Q: What is the target, and where is its site?

A: It is mycothiol acetyltransferase from Ferrimicrobium, possibly a single domain of it. The site spans helices, strands and loops. All structures and binding outcomes here are computed predictions, with no experimental measurement behind them.

Q: The target sequence is: MPVRHANPGDALGIGTVHVVSWQAAYRGVLAQDYLDSLDPAQRGANWRRYLNGPLPHDESVFVAEVKPNNVLGFASVGQSRDANGVGELRCLYVTPEHWGEGIGRDLMSSSVDALVACGFREATLWVLDSNNRARKFYETSGWAVDQGAKQETIGGITVCEVRYRRTLA

The starting minibinder, 69 residues long, is: SKEEEDLEKIRIEIYYLVSRAKNKEDLEKIKKEAERALRELGLSGKEEKITEIIKDASENQLIYRELSR

The predicted pose of the binder on its target:
């Protein structure tokens, strides 16, 4: 799957993948009314504002697409807000209809390469403790859970996130 | 123009520094450094633009935090 840097024209595709992935992954975990309220166009507008930049030099967004205007997945990386000098995989989502096709692996490869190119020697990510599919994917991709945990309120529901860590070089 | 290029470089640096800011004191340091950069480039009188850029960068970081969930 071709993976490239995102541009603002990808924003609606990214927003669409973001919303549908959340709706599939968090069914039964987050409030259904909250999930139903997610709007691809609004999420896309927010991604467009971010991608219009400027992006900090150590932040990057990648898209996986088959054809122009057909974004199937995206990833976002940058510096961790929790620890200085540590990279972070901030987002990695693939449209549900294309799960299991290696798109996540291709996005992960580009994300790790970008973090290495920025000089990060390790990276972290946060994932809902109940998202077993994502946790298994990260574990098979060389990440390991560490001691980090935090609570977040999303759509009026308190969830627990756990942190994973990976050595980059 | 040279002025536009110089202002864009300052804007890019402000966005980077704001992404690392942890409190209001950090934002004030960023403002003072940007104003110093304006003076060194002969662009005194553009302080309103610095304030606007810091506001935009701060709002962009709030959007980014929401997107990173």
């Amino acid at each position: 799957m071709p993976v490239r840097h995102a541009n603002p024209g990808d924003a609606l595709g990214i927003g669409t993948v973001h919303v549908v992935s959340w709706q599939a992954a968090y069914r039964g975990v987050l409030a259904q009314d909250y999930l139903d309220s997610l709007d691809p166009a609004q999420r896309g507008a927010n991604w467009r504002r971010y991608l219009n930049g400027p992006l900090p030099h150590d932040e990057s967004v990648f898209v996986a697409e088959v054809k122009p205007n057909n974004v199937l997945g995206f990833a976002s990386v940058g510096q961790s807000r929790d620890a200085n000098g540590v990279g972070e995989l901030r987002c990695l989502y693939v449209t549900p209809e294309h799960w299991g096709e290696g798109i996540g692996r291709d996005l992960m490869s580009s994300s790790v390469d970008a973090l290495v190119a920025c000089g990060f020697r390790e990276a972290t990510l946060w994932v809902l403790d109940s998202n077993n599919r994502a946790r298994k994917f990260y574990e098979t991709s060389g990440w390991a859970v560490d001691q980090g945990a935090k609570q977040e309120t999303i759509g009026g529901i308190t969830v627990c996130e756990v942190r994973y860590r990976r050595t980059l070089a | 123009s040279k002025e536009e290029e110089d202002l864009e470089k300052i804007r890019i640096e402000i966005y980077y520094l704001v992404s690392r800011a942890k409190n209001k004191e950090d934002l004030e340091k960023i403002k003072k450094e940007a104003e110093r950069a304006l003076r060194e480039l002969g662009l005194s009188g553009k302080e309103e633009k610095i304030t606007e850029i810091i506001k935009d960068a701060s709002e962009n970081q709030l959007i980014y935090r929401e997107l990173s969930r």

What does the binder mutation R20->K do?

A: Predicted binding is improved. The starting design has no reliable placement on the target, whereas K20, in helix 1, forms a salt bridge with target D58 and a hydrogen bond to target Q79. The charge is unchanged, so lysine's smaller tip may fit better. This mutant becomes the running best.

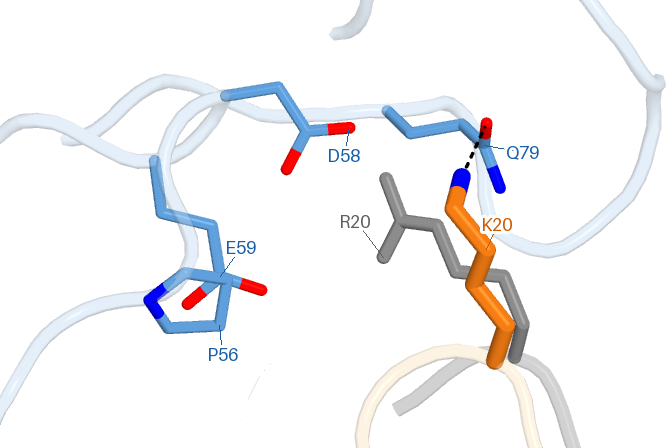
R20->K near target P56, D58, E59 and Q79, with the old side chain gray, the new one orange and target residues blue. Throughout, dashed lines are the polar contacts of just the one model drawn; the discussion ignores those that don't recur across predictions.

Q: What about K20->N?

A: It ranks worse, and K20 stays. Short, neutral asparagine cannot keep the salt bridge to target D58, which may be why the pose becomes uncertain.

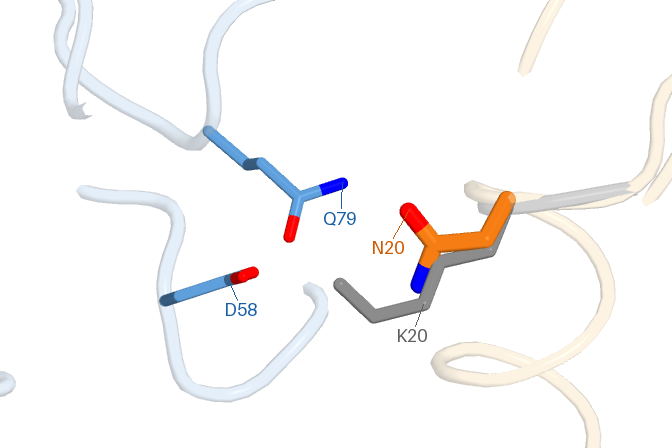
K20->N laid onto the earlier pose, with target D58 and Q79.

Q: How does I63->S fare?

A: The modelled interaction gets weaker. I63, in helix 3, rests against target N46 and R49. Serine probably offers too little nonpolar surface to replace it, and no clear pose remains.

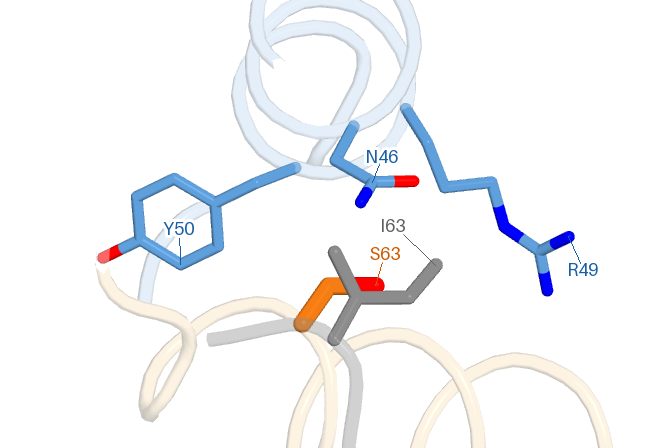
I63->S laid onto the earlier pose, with target N46, R49 and Y50.

Q: And D56->Y?

A: Predicted binding is sharply reduced, with no dependable placement. D56, in helix 3, only grazes target R49, so contact alone doesn't explain so large a drop. Losing a negative charge near arginine, or adding a bulky ring, might contribute.

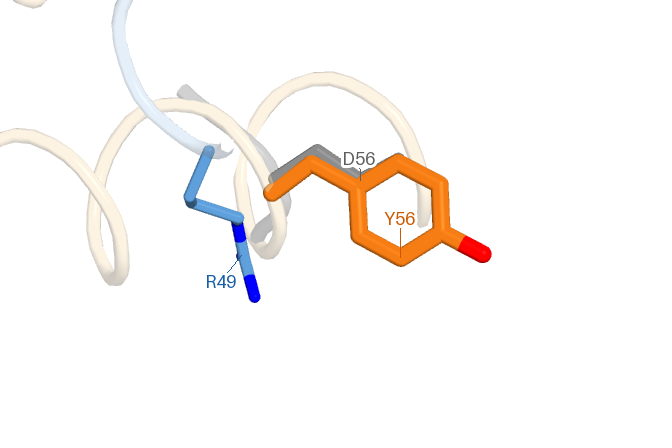
D56->Y laid onto the earlier pose, with target R49.

Q: What happens with Y15->W/Y16->F/K20->R?

A: This mutant underperforms in silico, and its pose is unsettled. In the running best's helix 1, Y15 lies against target P54 and Y16 against target H57, while K20 pairs with target D58. Restoring arginine undoes the earlier gain, but the ring changes may also matter.

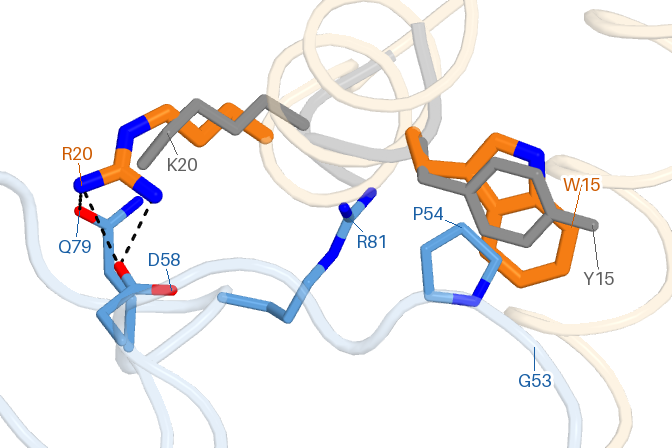
K20->R and Y15->W, with target G53, P54, D58, Q79 and R81.

Q: And K20->H/N60->F/R69->V?

A: It is expected to be a weaker binder, with no clear docking. Histidine, mostly neutral, is probably a poor partner for target D58. Phenylalanine cannot reproduce the hydrogen bond to target R49 from N60, a helix 3 residue that also touches target Y50. The terminal R69 only brushes target W22, Y93, I154 and E161. The separate effects are unresolved.

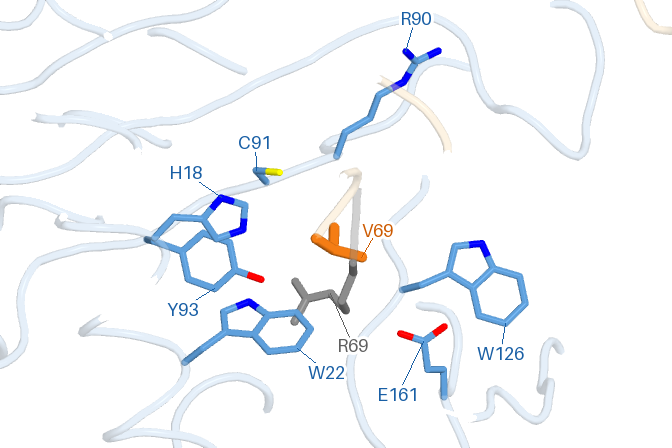
R69->V laid onto the earlier pose, with target residues including W22, Y93 and E161.

Q: What does S19->N do?

A: It ranks worse. S19, in helix 1, sits against target P56, and the mutant cannot be placed reliably. Asparagine may be too large for that spot beside the proline ring.

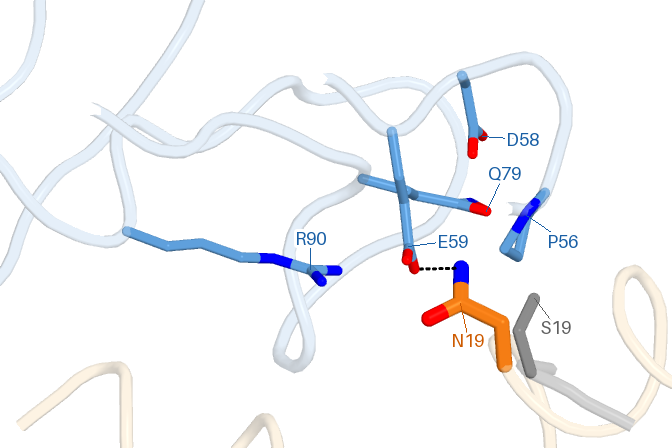
S19->N, with target P56, D58, E59, Q79 and R90.

Q: How about N60->Q/S68->E/R69->E?

A: Predicted binding is essentially unchanged, though the pose differs. Binder position 60 trades target R49 and Y50 for target R43. S68, in helix 3, has no consistent partner, but E68 hydrogen-bonds to the backbone of target G102 and touches target G104. E69 skims target W99, G100 and R133. With no gain, these mutations are not kept.

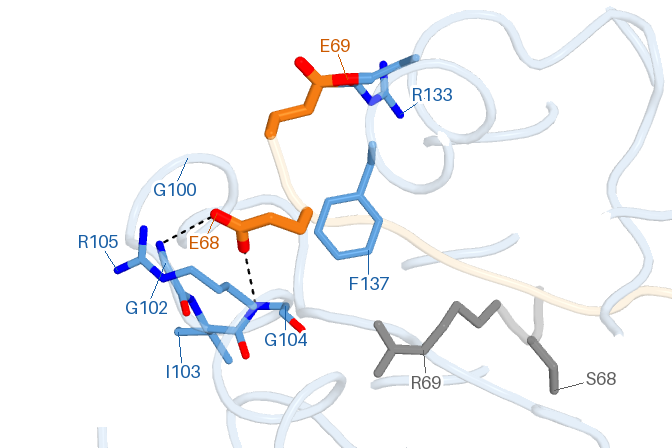
R69->E and S68->E, with the old binder laid onto the new pose near target G100, G102, G104 and R133.

Q: And L67->D?

A: The modelled interaction gets much weaker, and the pose is no longer defined. L67, in helix 3, nestles against target R43, N46 and W47. Aspartate removes hydrophobic surface and would probably bury a charge beside the tryptophan.

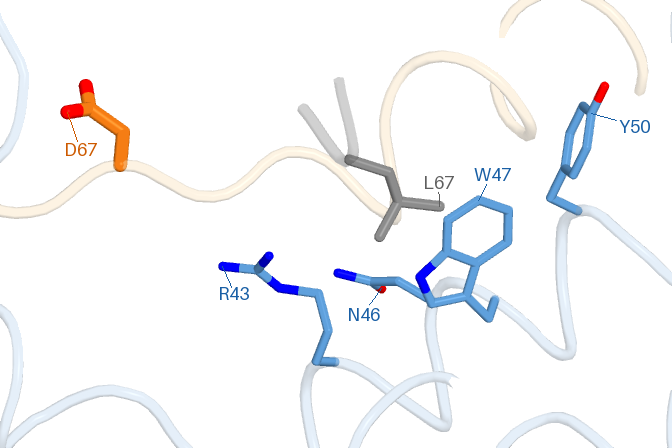
L67->D laid onto the earlier pose, with target R43, N46, W47 and Y50.

Q: What about Y64->F?

A: Predicted binding is reduced. Y64, in helix 3, fits among target W47, Y50, E59 and R90 and hydrogen-bonds to target S76. Phenylalanine lacks only the hydroxyl, yet the placement turns uncertain, suggesting that this hydrogen bond matters.

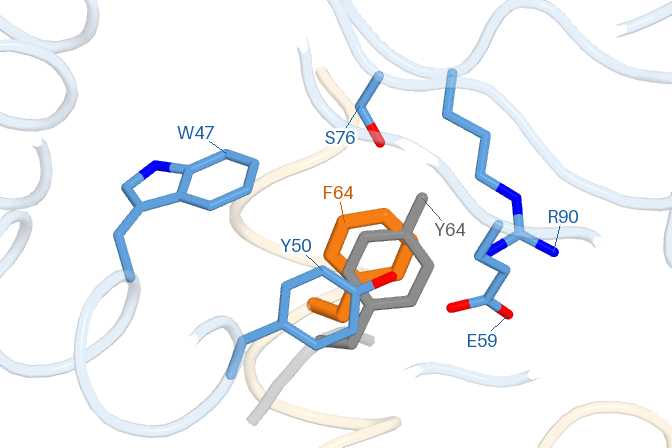
Y64->F, with target W47, Y50, E59, S76 and R90.

Q: How does Y16->A/N60->E/Y64->N fare?

A: It underperforms in silico, with no settled pose. It removes the Y16 ring from target H57 and the Y64 ring from target W47 and Y50, and replaces N60, a hydrogen-bond partner of target R49. Lost aromatic packing is a plausible cause, though no mutation is isolated.

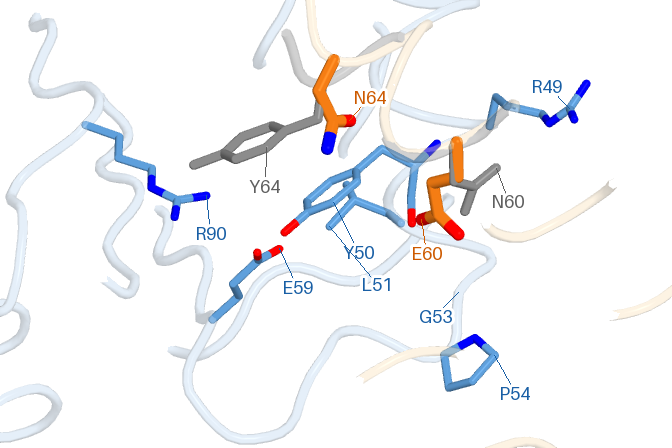
Y64->N and N60->E laid onto the earlier pose, with target residues including R49, Y50, E59 and R90.

Q: And Y64->L?

A: It ranks worse and lacks a reliable pose. Leucine is hydrophobic but has neither the flat ring nor the hydroxyl that reaches target S76. Together with the phenylalanine result, this suggests that hydrophobicity alone is insufficient here.

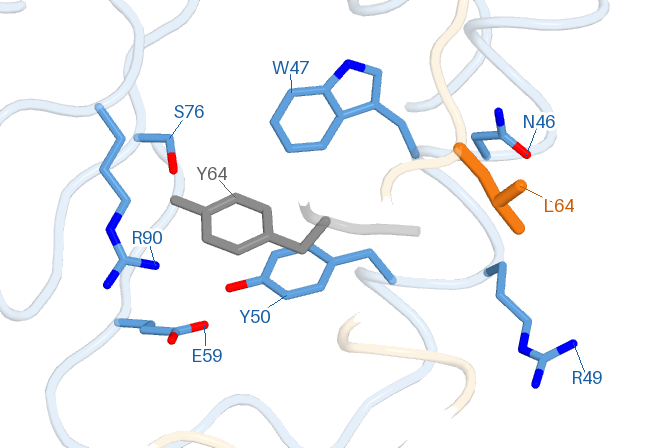
Y64->L laid onto the earlier pose, with target residues including W47, Y50, S76 and R90.

Q: What does S68->T do?

A: This mutant is expected to be a much stronger binder. Where serine has no lasting contact, T68 hydrogen-bonds to target R81 and presses against target R90 and C91. Binder Y16 also gains contact with target D58, and binder Q61 a hydrogen bond to target E59. Threonine keeps the hydroxyl and adds a methyl, which may fill space and orient it. The running best now carries K20 and T68.

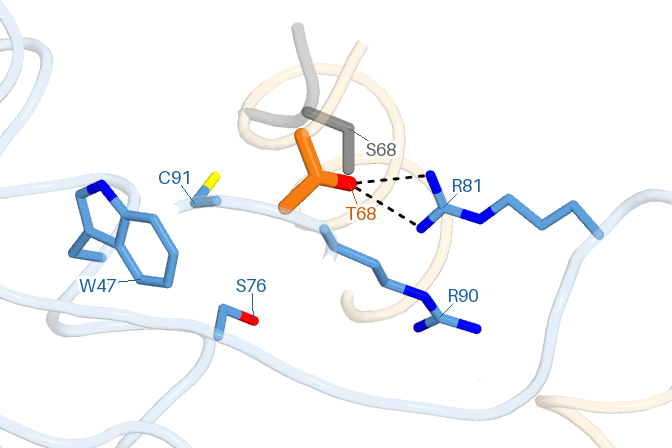
S68->T, with target W47, S76, R81, R90 and C91.

Q: What about I54->V?

A: It ranks about the same and is not kept. Neither side chain at this helix 3 position consistently meets the target, so trimming a carbon apparently matters little.

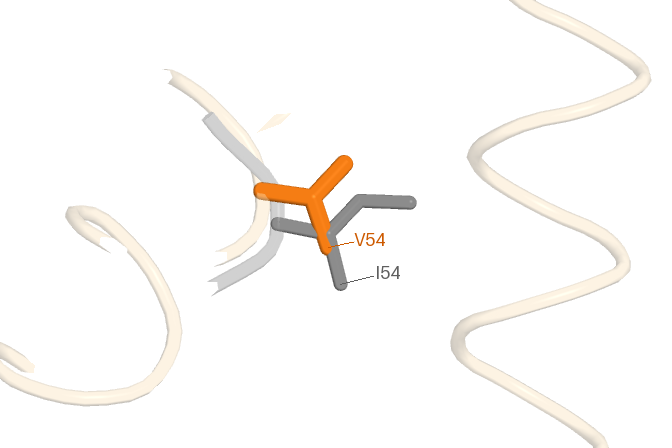
I54->V, with no target residue close enough to draw.

Q: And I50->V/S58->A/L62->A?

A: The modelled interaction gets stronger, and all three mutations join the running best. None of these helix 3 positions steadily touches the target before or after, and binder K20 loses its packing against target Q79, so the contacts don't explain the gain. Alanine favors helices, and the binder's own packing may shift, but no single mutation can be credited.

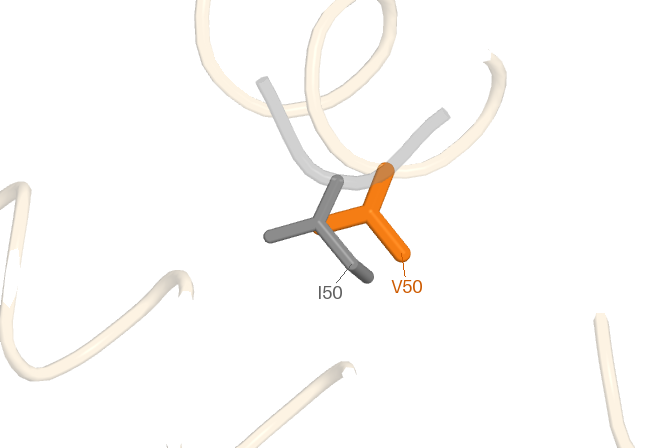
I50->V, with no target residue close enough to draw.

Q: How does N23->D/E59->Q/Q61->I fare?

A: Predicted binding is greatly reduced. In helix 3, binder E59's salt bridge with target R49 becomes a hydrogen bond from Q59, and I61 cannot keep Q61's hydrogen bond to target E59. Binder loop position 23 has no regular target contact either way. Binder R65 also loses its contact with the like-charged target R81. Poorer polar pairing is a likely cause, though the mutations are not separated.

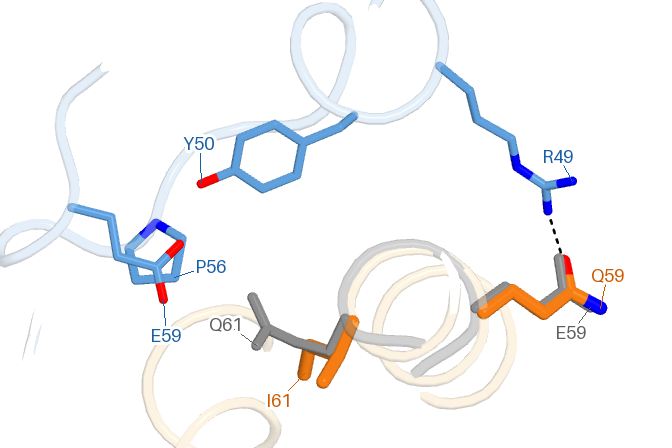
Binder E59->Q and Q61->I, with target R49, Y50, P56 and E59.

Q: Which design is best overall?

A: The one carrying R20->K/I50->V/S58->A/L62->A/S68->T, which ranks far better than the start and has a confidently predicted interface. Its sequence is: SKEEEDLEKIRIEIYYLVSKAKNKEDLEKIKKEAERALRELGLSGKEEKVTEIIKDAAENQAIYRELTR

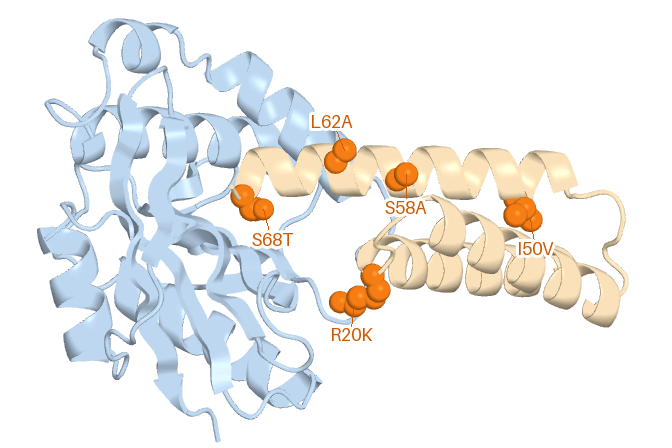
The final complex, with the target pale blue, the binder pale orange and side chains that differ from the start as orange spheres.

Q: What does this target want from a binder?

A: The predictions favor two helices sharing the interface. On binder helix 1, R11, I12 and Y15 cover target P54, Y16 meets target P56 and H57, and the small S19 also touches target P56. Opposite target D58, position 20 does better with lysine than with arginine or asparagine.

On binder helix 3, they favor hydrophobic I63 and L67 against the target helix bearing N46, tyrosine at 64 hydrogen-bonding to target S76 and R90, and threonine at 68 beside target R81. Binder E59 and N60 provide polar partners for target R49, as Q61 does for target E59, though these are only mutated in combinations. Binder V50, A58 and A62 are favored as a group.

The predictions argue against serine at 63, aspartate at 67, tyrosine at 56, asparagine at 19 and removing the hydroxyl at 64.